Scientist: The target is the ribosomal processing cysteine protease Prp from Bacillus, with this sequence: MISISILHNNLDHINGFIVDGHANYSSYGEDIVCASVSTITIGTVNAIERFCQVKMQTEVRDGYLKAIIPIDRNDKKGFSKSGHDIQLLLQSMAYTLRDLEKTYAKHIRITTKNI

The starting minibinder is: DEKAISILARIASIMQMARFAARKGQIDESLYNYYVKKLKELKRLAGDDNKDVRKAGKDAVKDLEQILKEAQQ

Predicted starting complex, target first:
């Protein structure tokens, strides 16, 4: 079972995510799902960095990835094109993960958490 | 050959995260030791009977050895 938390801020924008998986995968479905989730999440972090010039704050551990958008409370550029593009990429990621969950419901659990 | 596909997916998952952690400079002692264990698994797969698994295992071993060497500074 791969656990995915989509982290929302108080404006209902996606601020980041947590992926936490099982250490011991023993089925073909789990190996394929794990690779797919890693591609979608890591790919989104990399795309945000490349196209929006924003480095998400990341934490990597055994079977665990957390990524969050850095908070800049004094940056009025939050309503800039870059901020819009970041939300689009994160929304695309969340949509894709939920679509994957529909196919592999036995292996993926997605929750939304407010921060 | 569903078993080979599953093994290839596992190799890809290991290496996607290892490369990401390396690029972020986030391979601490605990994660280093985890990937040392994964290197043993990849070395076994580099000798697998399936030619696609064997090639993927050999390529992964080469990449992961370099990642771990650089993580030691």

All structures and effects on binding here are computed predictions, not measurements.

What happens with serine in place of Glu2 and proline in place of Ala9, both in the binder's first helix?

Colleague: Predicted affinity is lower. In the parent sequence, Glu2 rests against the target's Tyr28, and Ala9 against its Asp31 and Ile32. The candidate has no reliable pose. Proline may distort the helix, but either mutation could be responsible.

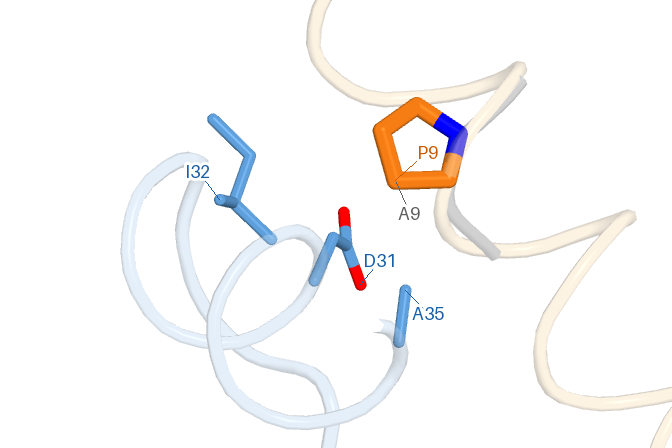
Proline in place of Ala9 near the target's Asp31, Ile32 and Ala35, with the old side chain gray, the new one orange and target residues blue. The close-ups each come from a single predicted structure, whose polar contacts are dashed; the text follows the consensus of the predictions, so the two can differ.

Scientist: And lysine in place of Gly47, in the second helix?

Colleague: Predicted binding is essentially unchanged. Neither residue makes a lasting contact with the target, and the parent sequence keeps its glycine.

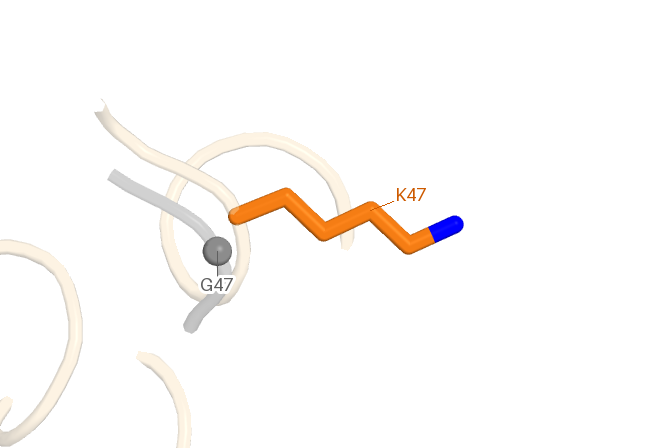
Lysine in place of Gly47, with no target residue near enough to draw.

Scientist: What about leucine in place of Arg10 with alanine in place of Gln16, in the first helix?

Colleague: That candidate is expected to be a much weaker binder. Arg10 forms a salt bridge with the target's Asp31, and Gln16 hydrogen-bonds to its Thr39. Neither replacement can make those polar interactions, and no dependable pose emerges. The two effects can't be separated here.

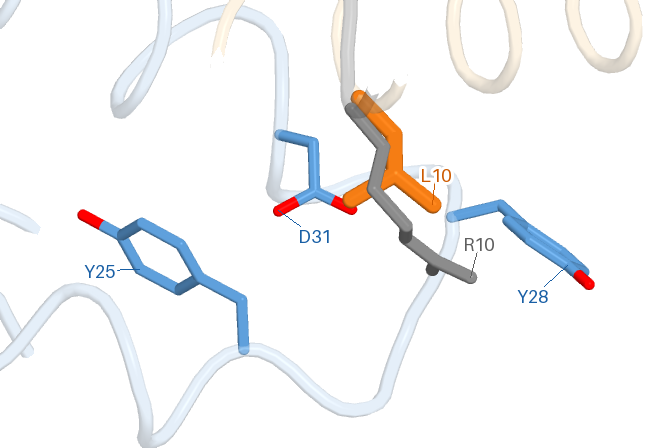
Leucine in place of Arg10, with the target's Tyr25, Tyr28 and Asp31.

Scientist: Suppose the only mutation is histidine in place of Arg10.

Colleague: It is expected to reduce affinity. The placement becomes uncertain, but histidine is shorter than arginine and mostly uncharged, so it is probably a poor partner for the target's Asp31.

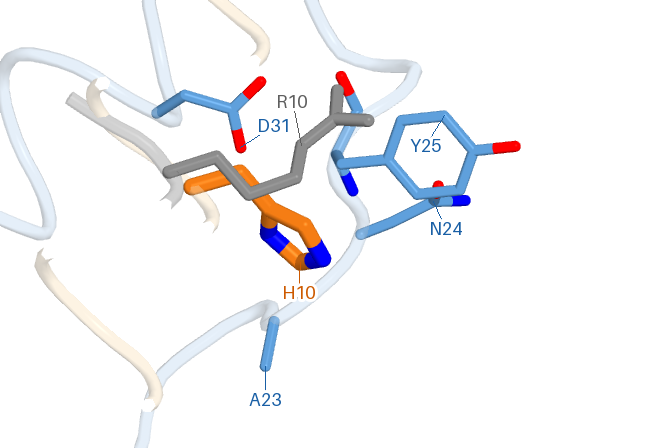
Histidine in place of Arg10, with the target's Asn24, Tyr25 and Asp31.

Scientist: How does arginine in place of Gln26 fare, in the loop between the helices?

Colleague: Predicted affinity is far lower. Gln26 hydrogen-bonds to both the backbone and the side chain of Thr58, on a target strand. Its amide can donate and accept hydrogen bonds, whereas arginine's longer side chain only donates. That may explain the loss, though the candidate has no trustworthy pose to inspect.

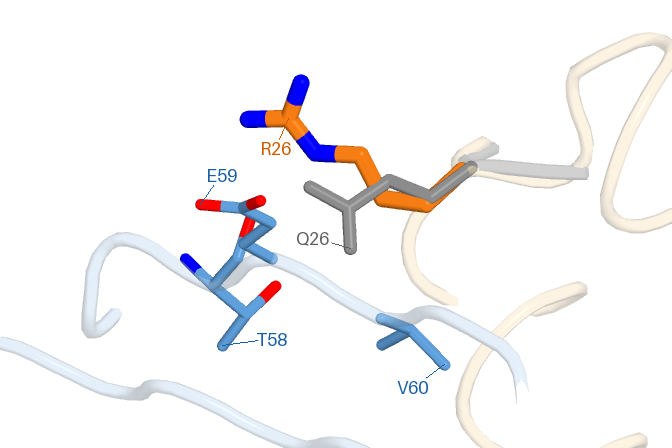
Arginine in place of Gln26, with the target's Thr58, Glu59 and Val60.

Scientist: Back in the first helix, what does lysine in place of Phe20 do?

Colleague: Predicted binding is sharply reduced. Phe20 sits in a largely hydrophobic patch formed by the target's Ile42, Val45, Thr58, Val60 and Leu65. The candidate finds no convincing pose, plausibly because burying a charge there is costly and the ring's packing is gone.

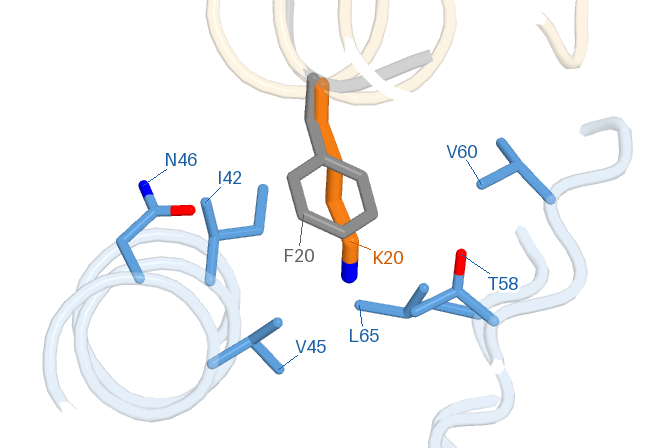
Lysine in place of Phe20, laid onto the parent sequence's pose, with the target's Ile42, Val45, Val60 and Leu65.

Scientist: And histidine in place of Phe20, together with alanine in place of Leu31 in the second helix?

Colleague: This one ranks far lower, with its placement unresolved. Histidine offers the hydrophobic patch a smaller, more polar ring, while alanine removes most of the side chain that lies against the target's Val60 and Arg61. Both could contribute.

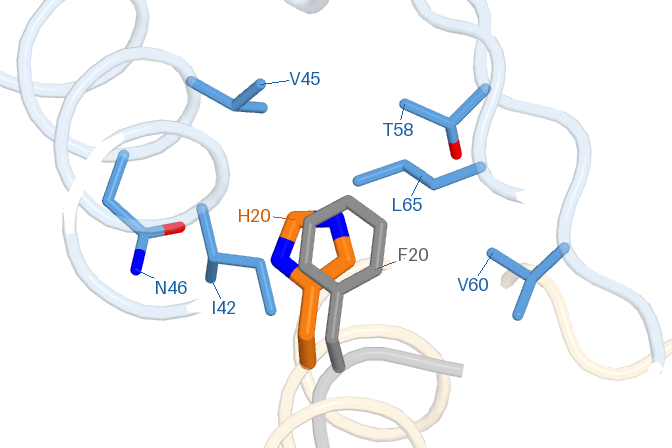
Histidine in place of Phe20, with the target's Ile42, Val45, Val60 and Leu65.

Scientist: What about threonine in place of Ser6 and leucine in place of Phe20, both in the first helix?

Colleague: The pair is expected to reduce affinity. Ser6 touches the target's Tyr28 and hydrogen-bonds to its Asp31. Threonine keeps a hydroxyl but adds a branch, and leucine stays hydrophobic but is smaller than phenylalanine. The pose is too uncertain to show which matters.

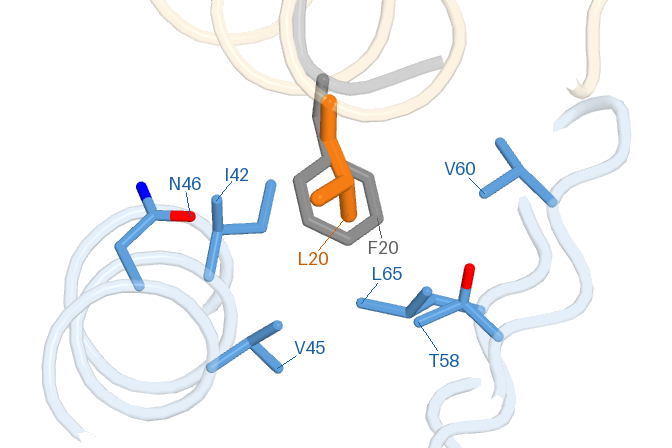
Leucine in place of Phe20, with the target's Ile42, Val45, Thr58 and Leu65.

Scientist: What follows from isoleucine in place of Ala21, in the same helix?

Colleague: Predicted affinity is much lower. Ala21 lies against the target's Val60. With no reliable pose I can only infer that the space suits a methyl group and a bulky, branched side chain crowds it.

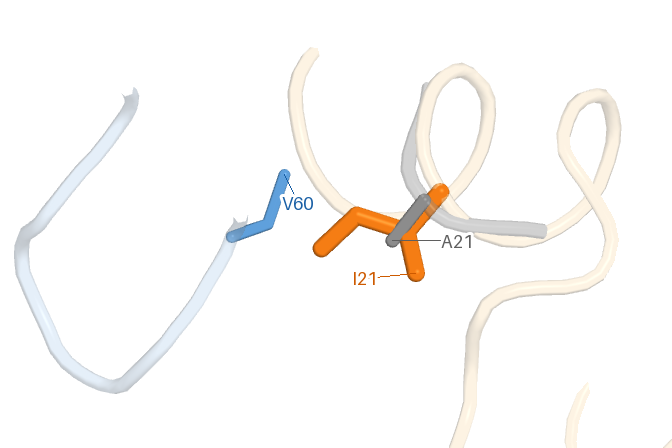
Isoleucine in place of Ala21, with the target's Val60.

Scientist: And lysine in place of Ser6, alone?

Colleague: Predicted binding is reduced. Lysine still touches the target's Asp31, but forms no salt bridge and loses serine's hydrogen bond. Both it and the binder's Glu2 are also out of contact with the target's Tyr28. A small hydroxyl seems to suit this spot better than a long, charged chain.

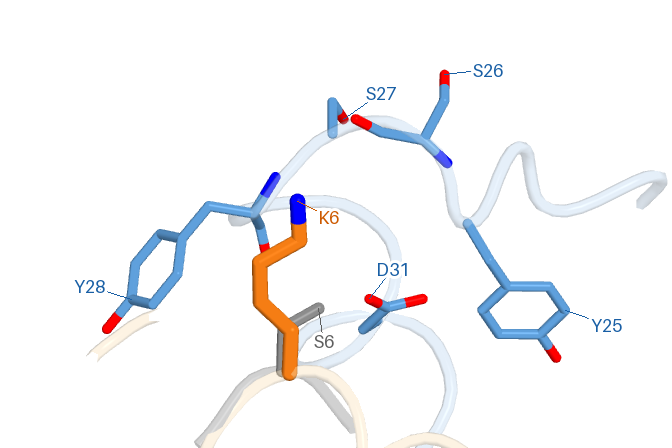
Lysine in place of Ser6, with the target's Tyr25, Tyr28 and Asp31.

Scientist: How about glutamate in place of Leu31?

Colleague: It is expected to be a weaker binder. Glutamate keeps the contact with the target's Arg61 and hydrogen-bonds to the backbone of Asp62, but loses Val60 and brings a negative charge close to Asp62's own. The binder's Gln26 gains a hydrogen bond to the Val60 backbone, while its Met17 loses the target's Val60 and Leu65. Repulsion and poorer packing probably outweigh the new bonds.

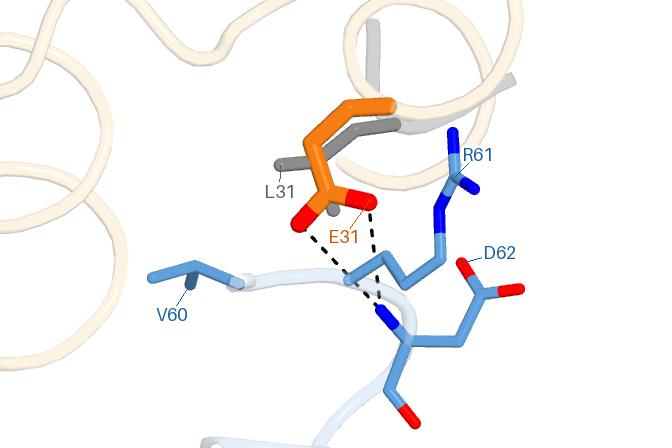
Glutamate in place of Leu31, with the target's Val60, Arg61 and Asp62.

Scientist: Suppose glutamate in place of Ser6 accompanies leucine in place of Phe20.

Colleague: The candidate ranks lower. Glu6 trades serine's contacts for the target's Gly29 and Ile32, hydrogen-bonding to the Gly29 backbone, but sits near the like-charged Asp31. Leu20 reaches only Ile42 and Leu65 in the target's hydrophobic patch. Elsewhere, the binder's Ile5 gains the target's Ile32, its Lys24 bonds to the target's Met56 backbone, and its Met17 loses Val60. Repulsion or an underfilled patch could each account for the result.

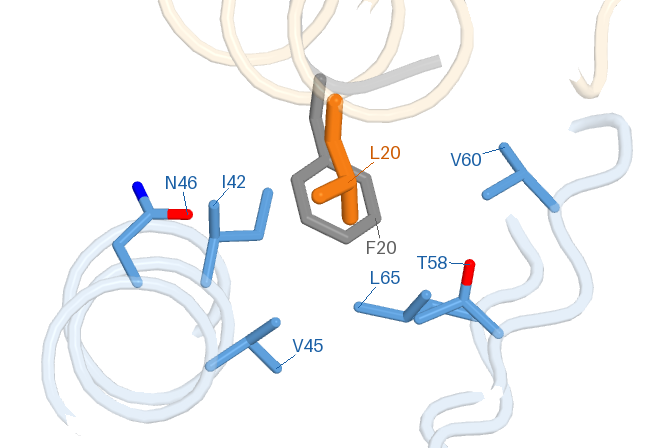
Leucine in place of Phe20, with the target's Ile42, Val45, Val60 and Leu65.

Scientist: What about leucine in place of Lys3 and glutamine in place of Ser13, in the first helix?

Colleague: Predicted affinity is lower. Lys3 has no steady partner on the target, and Ser13 only grazes its Cys34 and Ala35. The candidate's pose is uncertain, and these sparse contacts don't explain the drop.

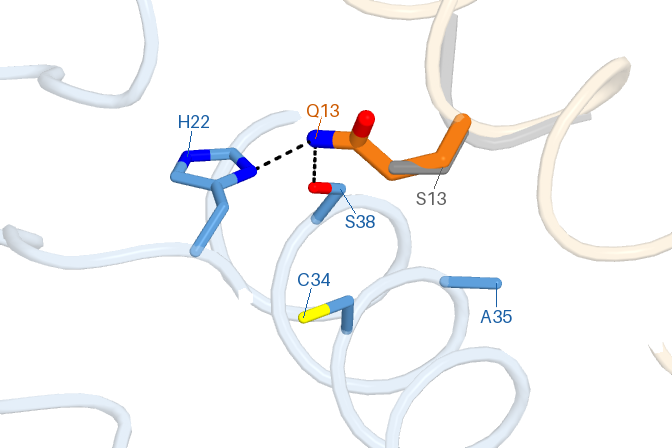
Glutamine in place of Ser13, with the target's His22, Cys34, Ala35 and Ser38.

Scientist: And aspartate in place of Ser13 with leucine in place of Gln16?

Colleague: Together they are expected to enhance affinity. Asp13 settles against the target's Cys34 and Ala35 and hydrogen-bonds to its Ser38. Leu16 gives up glutamine's hydrogen bond to Thr39 but lies against Ser38, Thr39 and Ile42. The binder's Met17 loses its packing with the target's Val60 and Leu65. A closer fit along this target helix may explain the gain, though neither mutation can be credited alone. This candidate becomes the parent sequence.

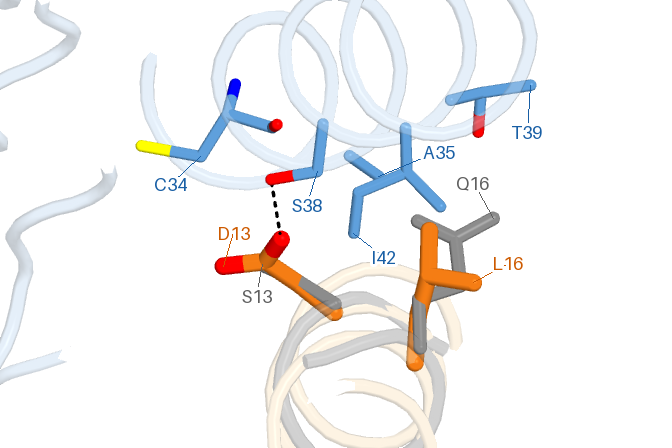
Aspartate in place of Ser13 and leucine in place of Gln16, with the target's Cys34, Ala35, Ser38, Thr39 and Ile42.

Scientist: What does phenylalanine in place of Tyr34 do, in the second helix?

Colleague: It leaves predicted binding about the same. In this parent sequence Tyr34 simply leans on the target's Asp62, and phenylalanine does likewise, so the hydroxyl appears dispensable. The mutation isn't carried forward.

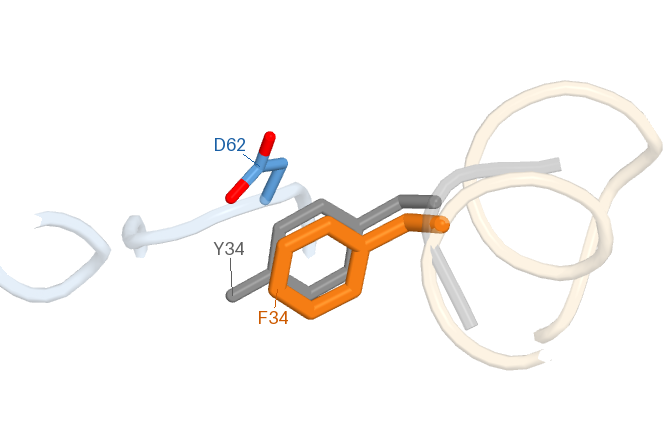
Phenylalanine in place of Tyr34, with the target's Asp62.

Scientist: And tyrosine in place of Phe20?

Colleague: Predicted affinity is far lower. The ring still contacts the target's Ile42, Val45, Thr58 and Val60, but loses Leu65, and the added hydroxyl gains no hydrogen bond. As with lysine and histidine, the patch seems to resist a polar group.

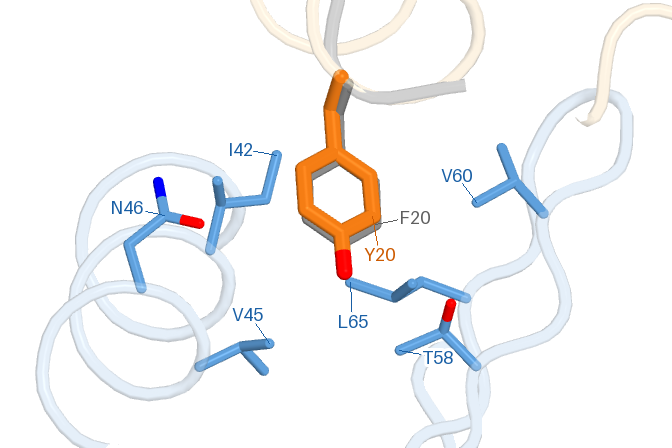
Tyrosine in place of Phe20, with the target's Ile42, Val45, Thr58, Val60 and Leu65.

Scientist: What happens with alanine in place of Tyr34?

Colleague: The candidate is expected to be a much stronger binder. Alanine still touches the target's Asp62, and the binder's Lys38, one helical turn along, now forms a salt bridge with that aspartate. Removing the ring may give the lysine access, which would also explain why phenylalanine makes little difference. Ala34 joins the parent sequence.

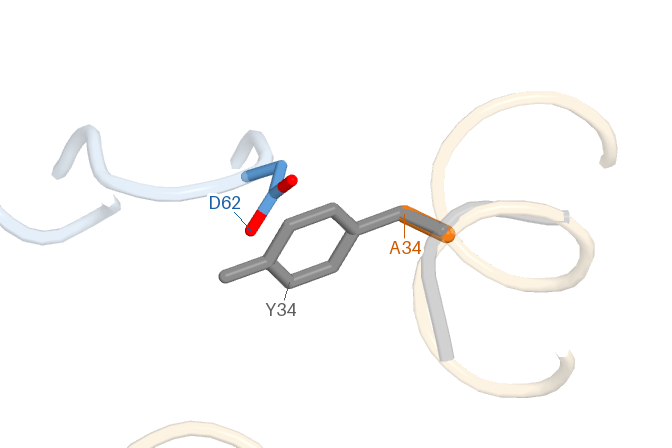
Alanine in place of Tyr34, with the target's Asp62.

Scientist: How does methionine in place of Leu31 compare?

Colleague: Predicted binding is reduced. Leu31 now touches the target's Val60, Arg61 and Asp62, and methionine keeps only the first two. The binder's Met17 gains contact with the target's His22, and its Gln26 gains packing and a backbone hydrogen bond with the target's Val60, apparently without compensating. Leucine's branched shape may fit better than a flexible chain.

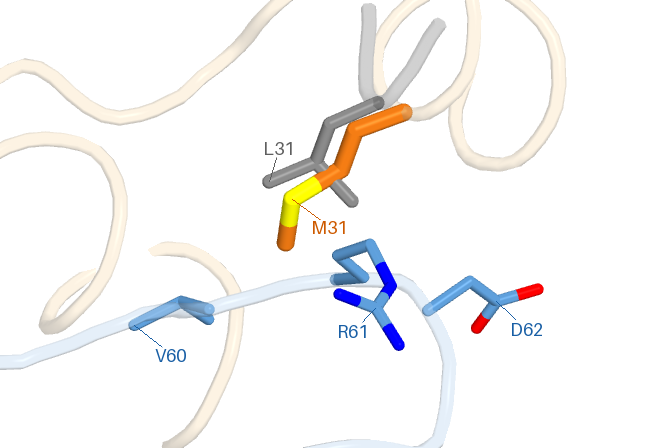
Methionine in place of Leu31, with the target's Val60, Arg61 and Asp62.

Scientist: And valine in place of Leu16 with serine in place of Met17, in the first helix?

Colleague: That ranks lower. In this parent sequence, Leu16 and Met17 only brush the target. Val16 packs against the target's Ile42, while Ser17 no longer reaches its Val60, Tyr64 or Leu65. The binder's Ala21 loses contact with Val60 as Gln26 gains it. Smaller side chains may leave the interface looser, but their separate effects are unknown.

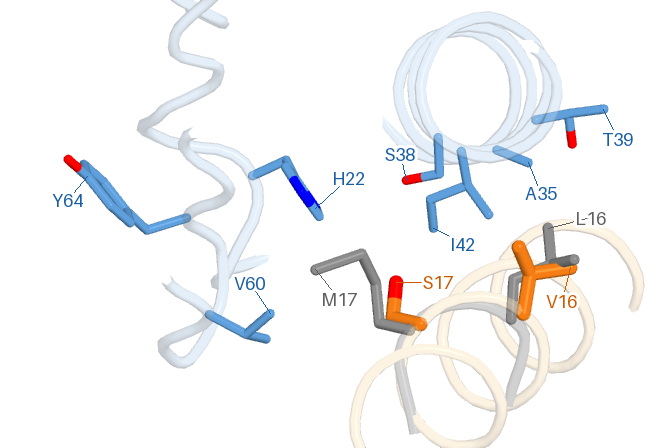
Valine in place of Leu16 and serine in place of Met17, with the target's His22, Ser38, Ile42, Val60 and Tyr64.

Scientist: Which design comes out best overall?

Colleague: The one with aspartate in place of Ser13, leucine in place of Gln16 and alanine in place of Tyr34. Its predicted affinity is far higher than the starting design's, and its interface is modelled with confidence. Its sequence is: DEKAISILARIADIMLMARFAARKGQIDESLYNAYVKKLKELKRLAGDDNKDVRKAGKDAVKDLEQILKEAQQ

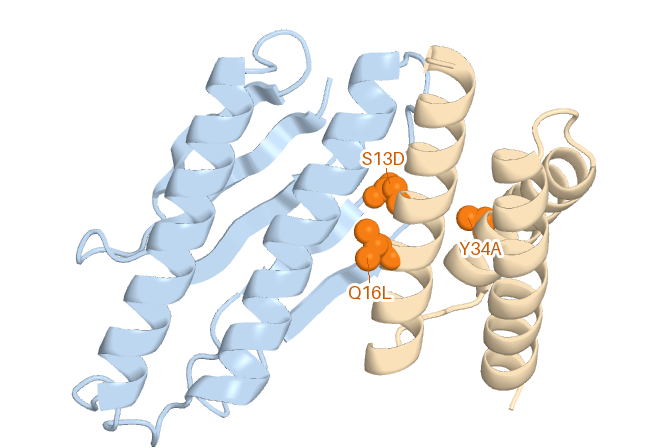
The final complex, with the target pale blue, the binder pale orange and the side chains that differ from the start as orange spheres.

Scientist: So what does this target want from a binder?

Colleague: The predictions favor phenylalanine at binder position 20, filling the target's hydrophobic patch around Ile42, Val45, Val60 and Leu65. Beside it, they favor a small alanine at 21 and leucine at 31, both against the target's Val60.

Polar partners surround that center. The binder's Ser6 and Arg10 engage the target's Asp31, and its Gln26 hydrogen-bonds to Thr58. Its Arg23 and Lys24 pair with the target's Glu49, though no candidate tests them. Asp13 and Leu16 are favored as a pair, with the aspartate hydrogen-bonding to the target's Tyr25 and Ser38. A small side chain at 34 is preferred, probably because it lets the binder's Lys38 reach the target's Asp62.

The predictions argue against polar groups at 20, bulk at 21, and replacing Arg10 with histidine or Gln26 with arginine. They also suggest keeping negative charge away from the target's Asp31 and Asp62.